User: Which surface of the target does this nanobody cover? The target is a Gcp-like domain-containing protein from the Parcubacteria group, possibly a single domain of it.

Target: MYLVIDVTTENPQLILYQSKKMIATYSWSGISDLSEKLLVEIDKFLAVNKIKLADVKKFRAKTNPRFMMTSNIVKTTVSILKWANG

Starting nanobody: QVQLQESGGGLEQPGGSLRLSCATSGVLVIDSDVGWYRQAPGKQRELVATFLKSGRLEYADFVEGRFTISRDNAKNTVYLQMNGLRPEDTAVYYCHATVYLDGGSSDVTYWGQGTQVTVSS

Predicted starting complex, target first:
Amino acid sequence: MYLVIDVTTENPQLILYQSKKMIATYSWSGISDLSEKLLVEIDKFLAVNKIKLADVKKFRAKTNPRFMMTSNIVKTTVSILKWANG
Amino acid sequence: QVQLQESGGGLEQPGGSLRLSCATSGVLVIDSDVGWYRQAPGKQRELVATFLKSGRLEYADFVEGRFTISRDNAKNTVYLQMNGLRPEDTAVYYCHATVYLDGGSSDVTYWGQGTQVTVSS
Repeated sequence: MYLVIDVTTENPQLILYQSKKMIATYSWSGISDLSEKLLVEIDKFLAVNKIKLADVKKFRAKTNPRFMMTSNIVKTTVSILKWANG
Repeated sequence: QVQLQESGGGLEQPGGSLRLSCATSGVLVIDSDVGWYRQAPGKQRELVATFLKSGRLEYADFVEGRFTISRDNAKNTVYLQMNGLRPEDTAVYYCHATVYLDGGSSDVTYWGQGTQVTVSS
């Protein structure tokens, strides 16, 4: 499985792929606290799908240069998740 | 584990009909917004029809009354009756189910694998 964190628009979403097929997407309203909430929202999404972080083998950020702060938050979060999976 | 399994796609003539089905498990269709998206090659996935949890039906403008969405709660299944098919309806049709979390402040959407609909020119 791998997870895409998509912040190319003002509505952040998480996209879960299995065998190159999109199986679930997750969205939430409001981006004001993204730096504080992104990891929490990722954890909720994985839990709802009964997926452990260790089961996610790849992480990818989809970013938009027009939203620089949001893009930096997502790139940092991806780095943390890759380190947590070792 | 949530699973959505589409069926009923195929090859049709212009003006023909197809009925798509989406057998759903792991979530109840009555508790969800359920419906259909489609994706033609090289295009973005676009909404076709939604049967809202509230019971309200929504259709994309391009449907123009030709498609009807329905839901069978006992079978946990969603249908799309497609009439008056046109070549531009050619696409992969994906069933979806959306469940709202945190009092509606977030949502998760589950996707099927897709069923191909091809309308000859």

Advisor: It covers the target's strand residues K21 to S29 and part of a neighbouring helix. The binder's CDR3 and adjoining framework run alongside the strand, pairing backbone to backbone. Numbering is sequential along each chain, not an antibody scheme. All structures and outcomes here are computed from modelled interfaces, not measured.

User: What do S105→W and Y110→M do in the binder's CDR3?

Advisor: They are predicted to be severely damaging, so the starting design remains the incumbent, the best so far. Originally S105 hydrogen-bonds to the backbone of target S29, and Y110 rests against target A24. The variant has no reliable placement, and neither substitution can be blamed individually.

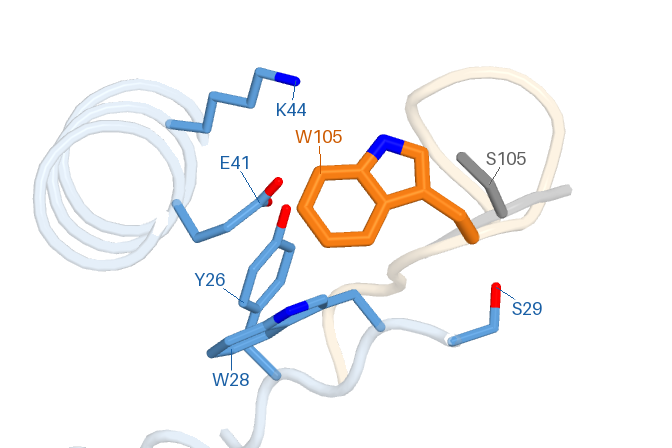
S105→W overlaid on the earlier pose near target W28 and S29, with the old side chain gray, the new one orange and target residues blue. Each close-up shows one of several predicted models, with close polar atoms joined by dashes; the text counts only contacts that most of the models share.

User: And Y110→W alone?

Advisor: This design is predicted to bind better and becomes the incumbent. Where tyrosine touched target A24, tryptophan hydrogen-bonds to target N49 on the helix. Its larger ring and NH donor plausibly suit that reach, outweighing the loss of the binder's S105 backbone bond to target S29.

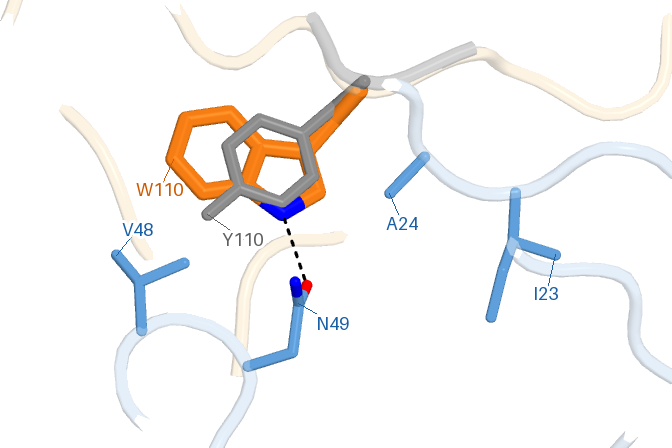
Y110→W with target A24, V48 and N49.

User: What about T109→Y next door?

Advisor: Predicted affinity is far lower, and the incumbent stays. T109 pairs with the backbone of target T25, whereas the tyrosine design finds no dependable binding position. Threonine's branched side chain favors an extended strand and may help hold this segment in shape.

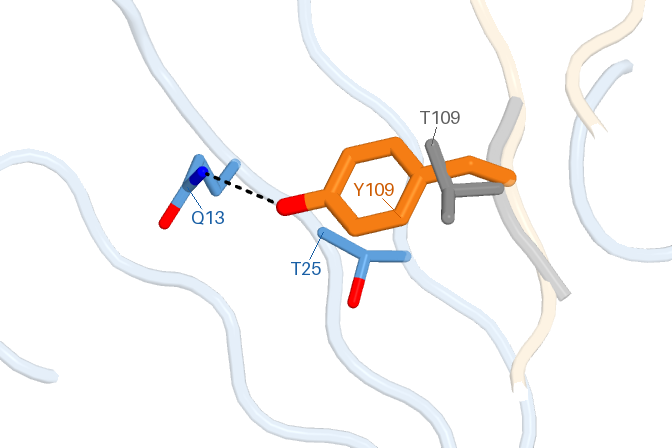
T109→Y with target Q13 and T25.

User: How do D107→E and T109→L fare in CDR3?

Advisor: The pair is predicted to impair binding greatly and is dropped. Both positions keep their backbone bonds, to target S27 and T25 respectively. However, binder S106 loses target W28 and binder W111 loses target A24, while binder Q1 picks up target M1, Q18 and K50. Preserved strand pairing and new peripheral contacts apparently do not suffice.

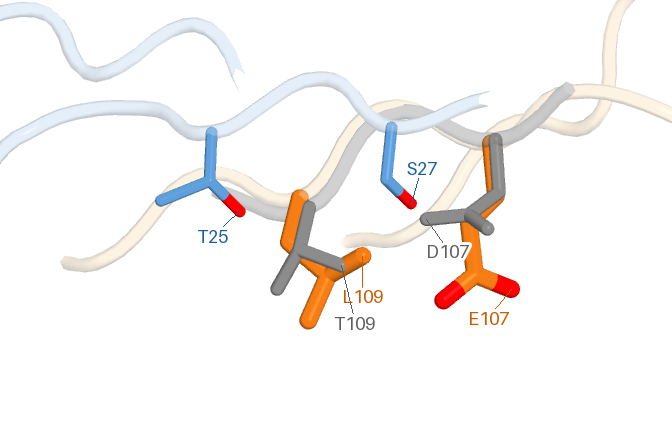
D107→E and T109→L with target T25 and S27.

User: Suppose CDR3 reverses a charge with D102→K?

Advisor: That is predicted to bind worse, so aspartate stays. D102 forms a salt bridge with target K44, despite lying near the negative target E41. Lysine makes no lasting contact, suggesting that attraction to K44 matters more than relieving repulsion from E41.

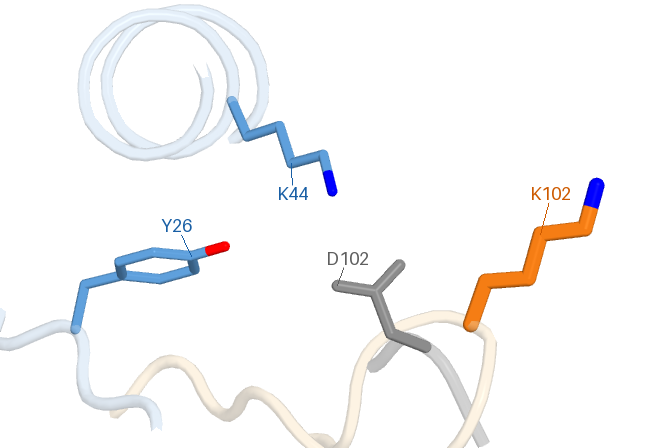
D102→K with target Y26 and K44.

User: What does D107→L do?

Advisor: It is predicted to be tolerated, without displacing the incumbent. Leucine makes the same backbone bond to target S27 as aspartate. That bond needs no particular side chain, which probably explains why the charge is dispensable.

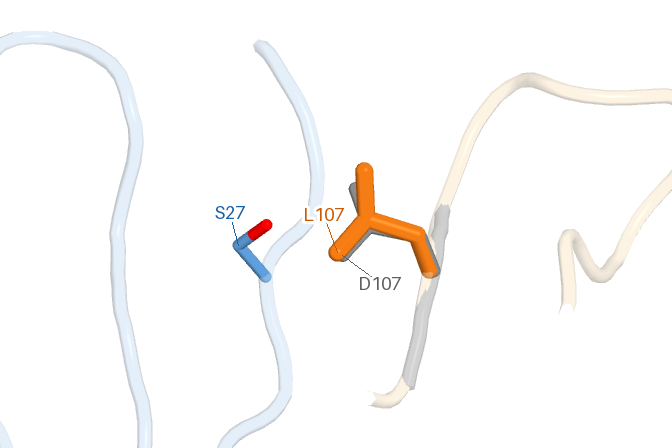
D107→L with target S27.

User: And S106→L with V108→H, in the same loop?

Advisor: Predicted binding is much worse, and neither is kept. In the incumbent, S106 nestles against target Y26 and W28, and V108 against target F45. The variant cannot be placed with confidence. Crowding or added polarity among these aromatics could be responsible.

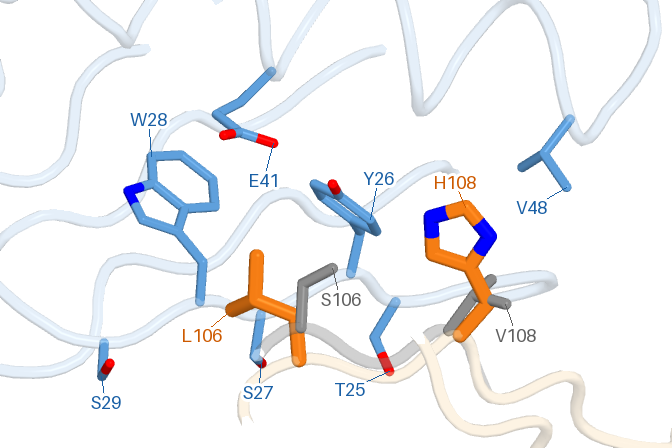
S106→L and V108→H overlaid on the earlier pose, near target Y26, W28 and V48.

User: How about S105→R with D107→S?

Advisor: Together they are predicted to improve binding, giving a new incumbent. S105 only grazes target S27, W28 and S29, while R105 restores the backbone bond to S29. Position 107 stays paired with target S27. More complete strand pairing may explain the gain, though neither substitution is tested alone.

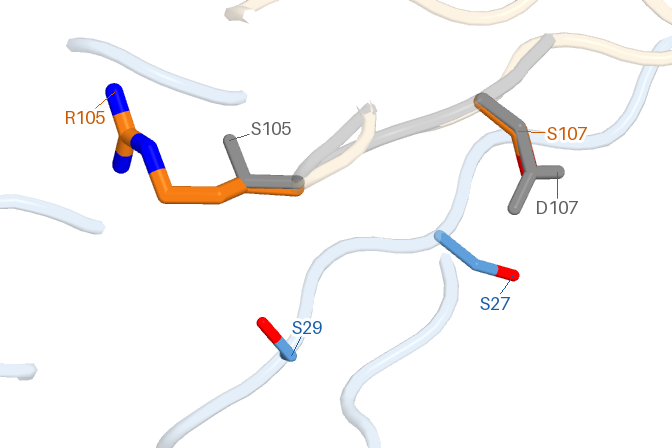
S105→R and D107→S with target S27 and S29.

User: What happens with S106→R, S107→T and T109→P?

Advisor: Predicted affinity falls sharply, so the incumbent holds. No credible pose replaces the contacts of S106 with target Y26 and W28, or the backbone bonds of S107 and T109 to target S27 and T25. Proline lacks a backbone NH and arginine is bulky, so either could disturb the strand.

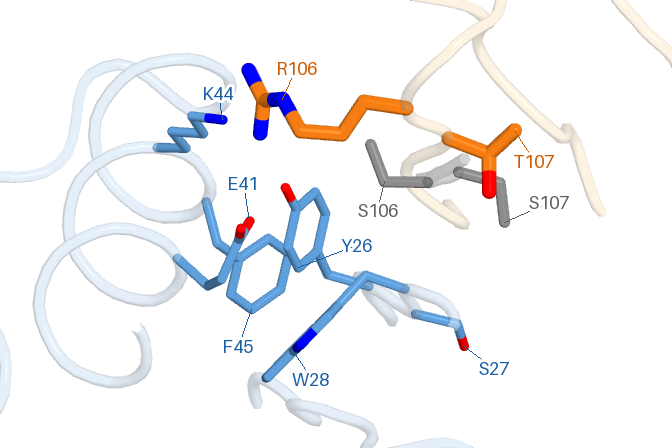
S106→R and S107→T overlaid on the earlier pose, near target Y26, S27 and W28.

User: Does L52→Y in CDR2 matter?

Advisor: Predicted affinity is about the same, and the substitution is not adopted. Neither leucine nor tyrosine consistently touches the target.

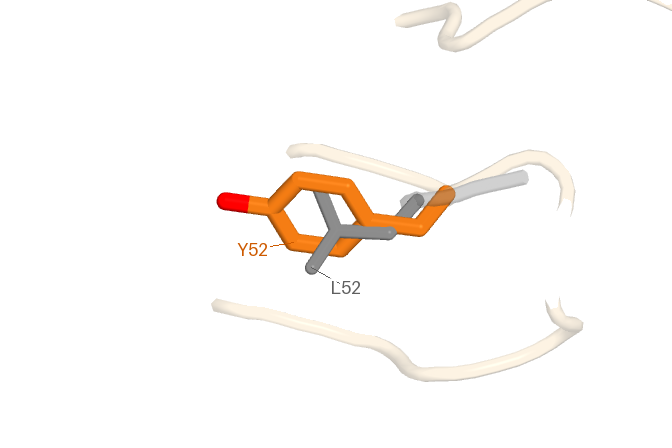
L52→Y, with no target residue close enough to draw.

User: And L57→I, also in CDR2?

Advisor: It is predicted to be neutral, leaving the incumbent in place. This conservative swap has no stable target contact before or after.

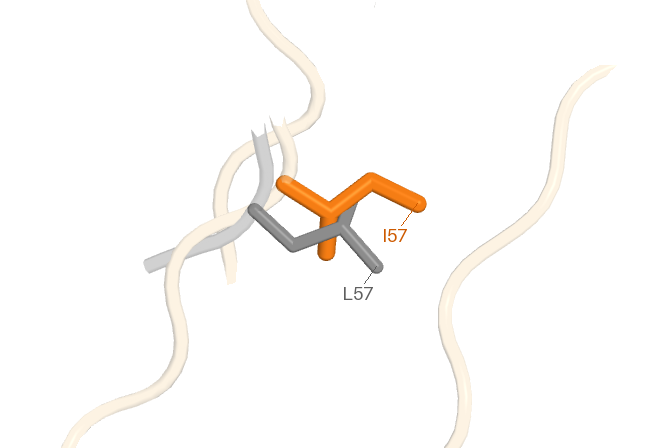
L57→I, with no target residue nearby.

User: Back in CDR3, what about V108→Y with T109→L?

Advisor: This design is predicted to bind worse and is set aside. Tyrosine adds target Y26 and V48 to valine's contact with F45, and L109 stays paired with target T25. Binder W110 gains target A24, and binder Q113 trades packing against target K21 for a hydrogen bond. But binder D102 loses its salt bridge to target K44, which may cost more than the extra contacts repay.

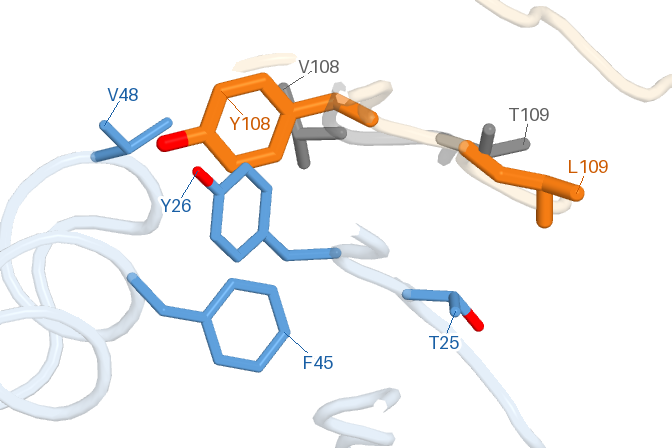
V108→Y and T109→L with target T25, Y26, F45 and V48.

User: What about I30→R and V34→A in CDR1, along with D102→E?

Advisor: The combination is predicted to be advantageous and becomes the incumbent. Neither CDR1 position engages the target steadily, before or after. E102, still near target E41, keeps the salt bridge to target K44 and now also lies against that lysine. Glutamate's extra length may help, but indirect CDR1 effects cannot be excluded.

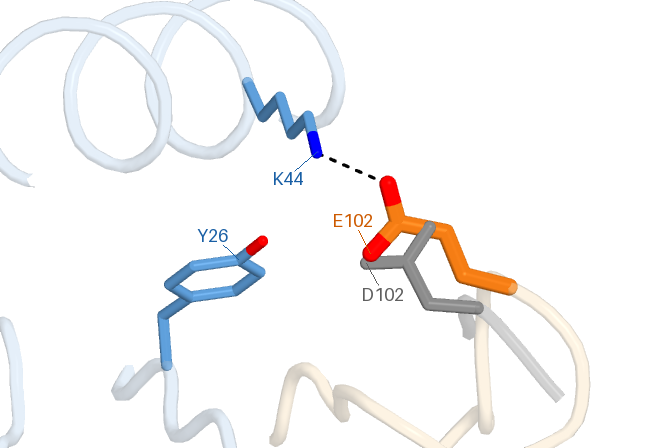
D102→E with target Y26 and K44.

User: What does S107→G do?

Advisor: It is predicted to impair binding, so serine stays. The backbone bond to target S27 survives, but binder E102 loses its packing against target K44, and binder R105 loses a hydrogen bond to target S29. Since aspartate, leucine and serine all serve here, glycine's flexibility may be loosening the loop.

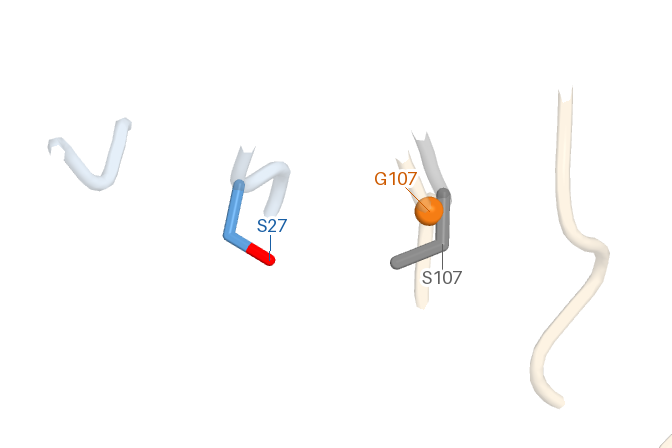
S107→G with target S27.

User: And E102→I, S106→L and S107→L together?

Advisor: They are predicted to be highly damaging and are discarded. The incumbent uses these positions to engage target K44, Y26, W28 and S27, while the variant has no trustworthy pose. Leucine at 107 is tolerated in an earlier design, so the lost acid or the bulk at 106 is the likelier cause.

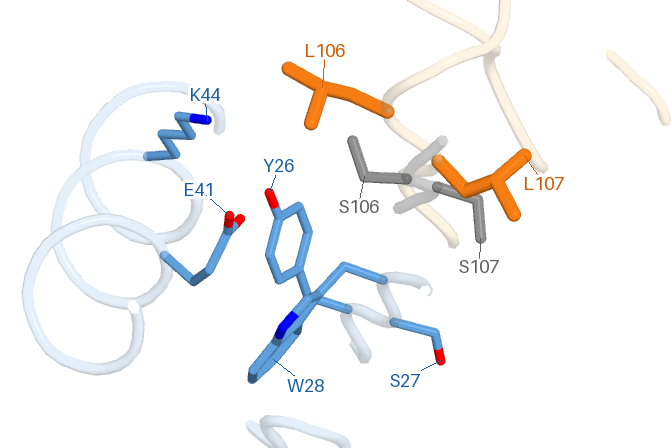
S106→L and S107→L overlaid on the earlier pose, near target Y26, S27 and W28.

User: How do L101→F and V108→D fare in CDR3?

Advisor: Predicted affinity is much lower, and the incumbent stands. L101 only brushes target Y26, and V108 sits against target F45 and V48. The variant docks differently, with F101 against target R60 and D108 forming salt bridges to target K58 and R60. A charge probably suits the original hydrophobic patch poorly, though its effect is not isolated.

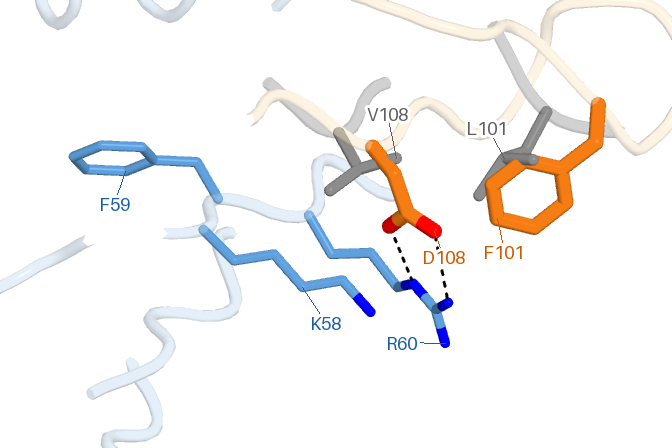
L101→F and V108→D with target K58, F59 and R60, the earlier binder overlaid on the variant's pose.

User: What about S107→D with W110→P?

Advisor: The design is predicted to bind far worse and is not kept. S107 pairs with target S27, and W110 touches target V48 and hydrogen-bonds to N49, but the variant has no convincing placement. Aspartate occupies 107 in earlier incumbents, so suspicion falls on proline, which removes the ring and constrains the backbone.

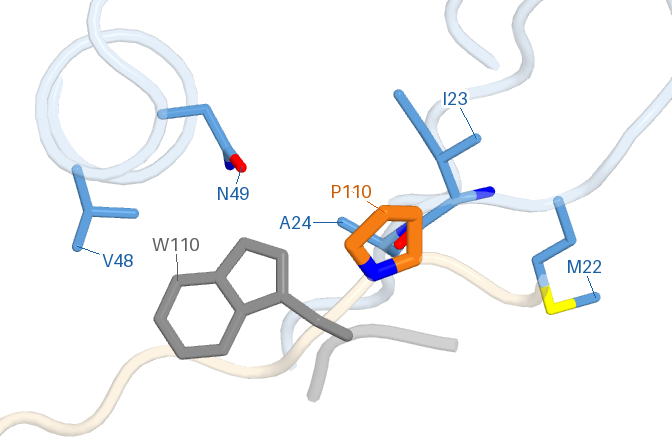
W110→P overlaid on the earlier pose, near target A24, V48 and N49.

User: Which design is best overall?

Advisor: The one carrying I30→R, V34→A, D102→E, S105→R, D107→S and Y110→W. It is predicted to bind far better than the start, with moderate confidence in its modelled interface.

Final nanobody: QVQLQESGGGLEQPGGSLRLSCATSGVLVRDSDAGWYRQAPGKQRELVATFLKSGRLEYADFVEGRFTISRDNAKNTVYLQMNGLRPEDTAVYYCHATVYLEGGRSSVTWWGQGTQVTVSS

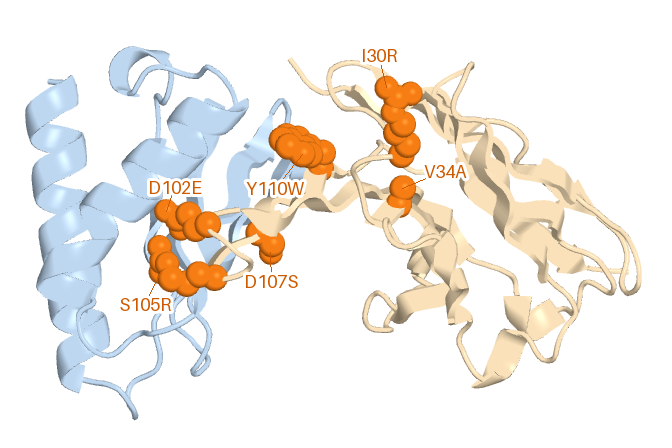
The whole final complex, with the target pale blue, the binder pale orange and side chains that differ from the start as orange spheres.

User: What does this target want from a binder?

Advisor: The predictions favor an extended segment whose backbone at binder positions 105, 107, 109 and 111 pairs with target S29, S27, T25 and I23. Arginine at 105 with serine at 107 does well, although 107 accepts varied side chains. Every replacement of T109 occurs in a design predicted to bind worse.

They also favor an acid at 102 for target K44, a small serine at 106 against target Y26 and W28, a compact hydrophobic valine at 108 against target F45 and V48, and tryptophan at 110 for target V48 and N49. Framework W111 and Q113, never varied, cover target K21 to T25.

They argue against lysine at 102 and glycine at 107. From combined substitutions only, they also discourage proline in the paired segment, bulk at 106, and large or charged residues at 108.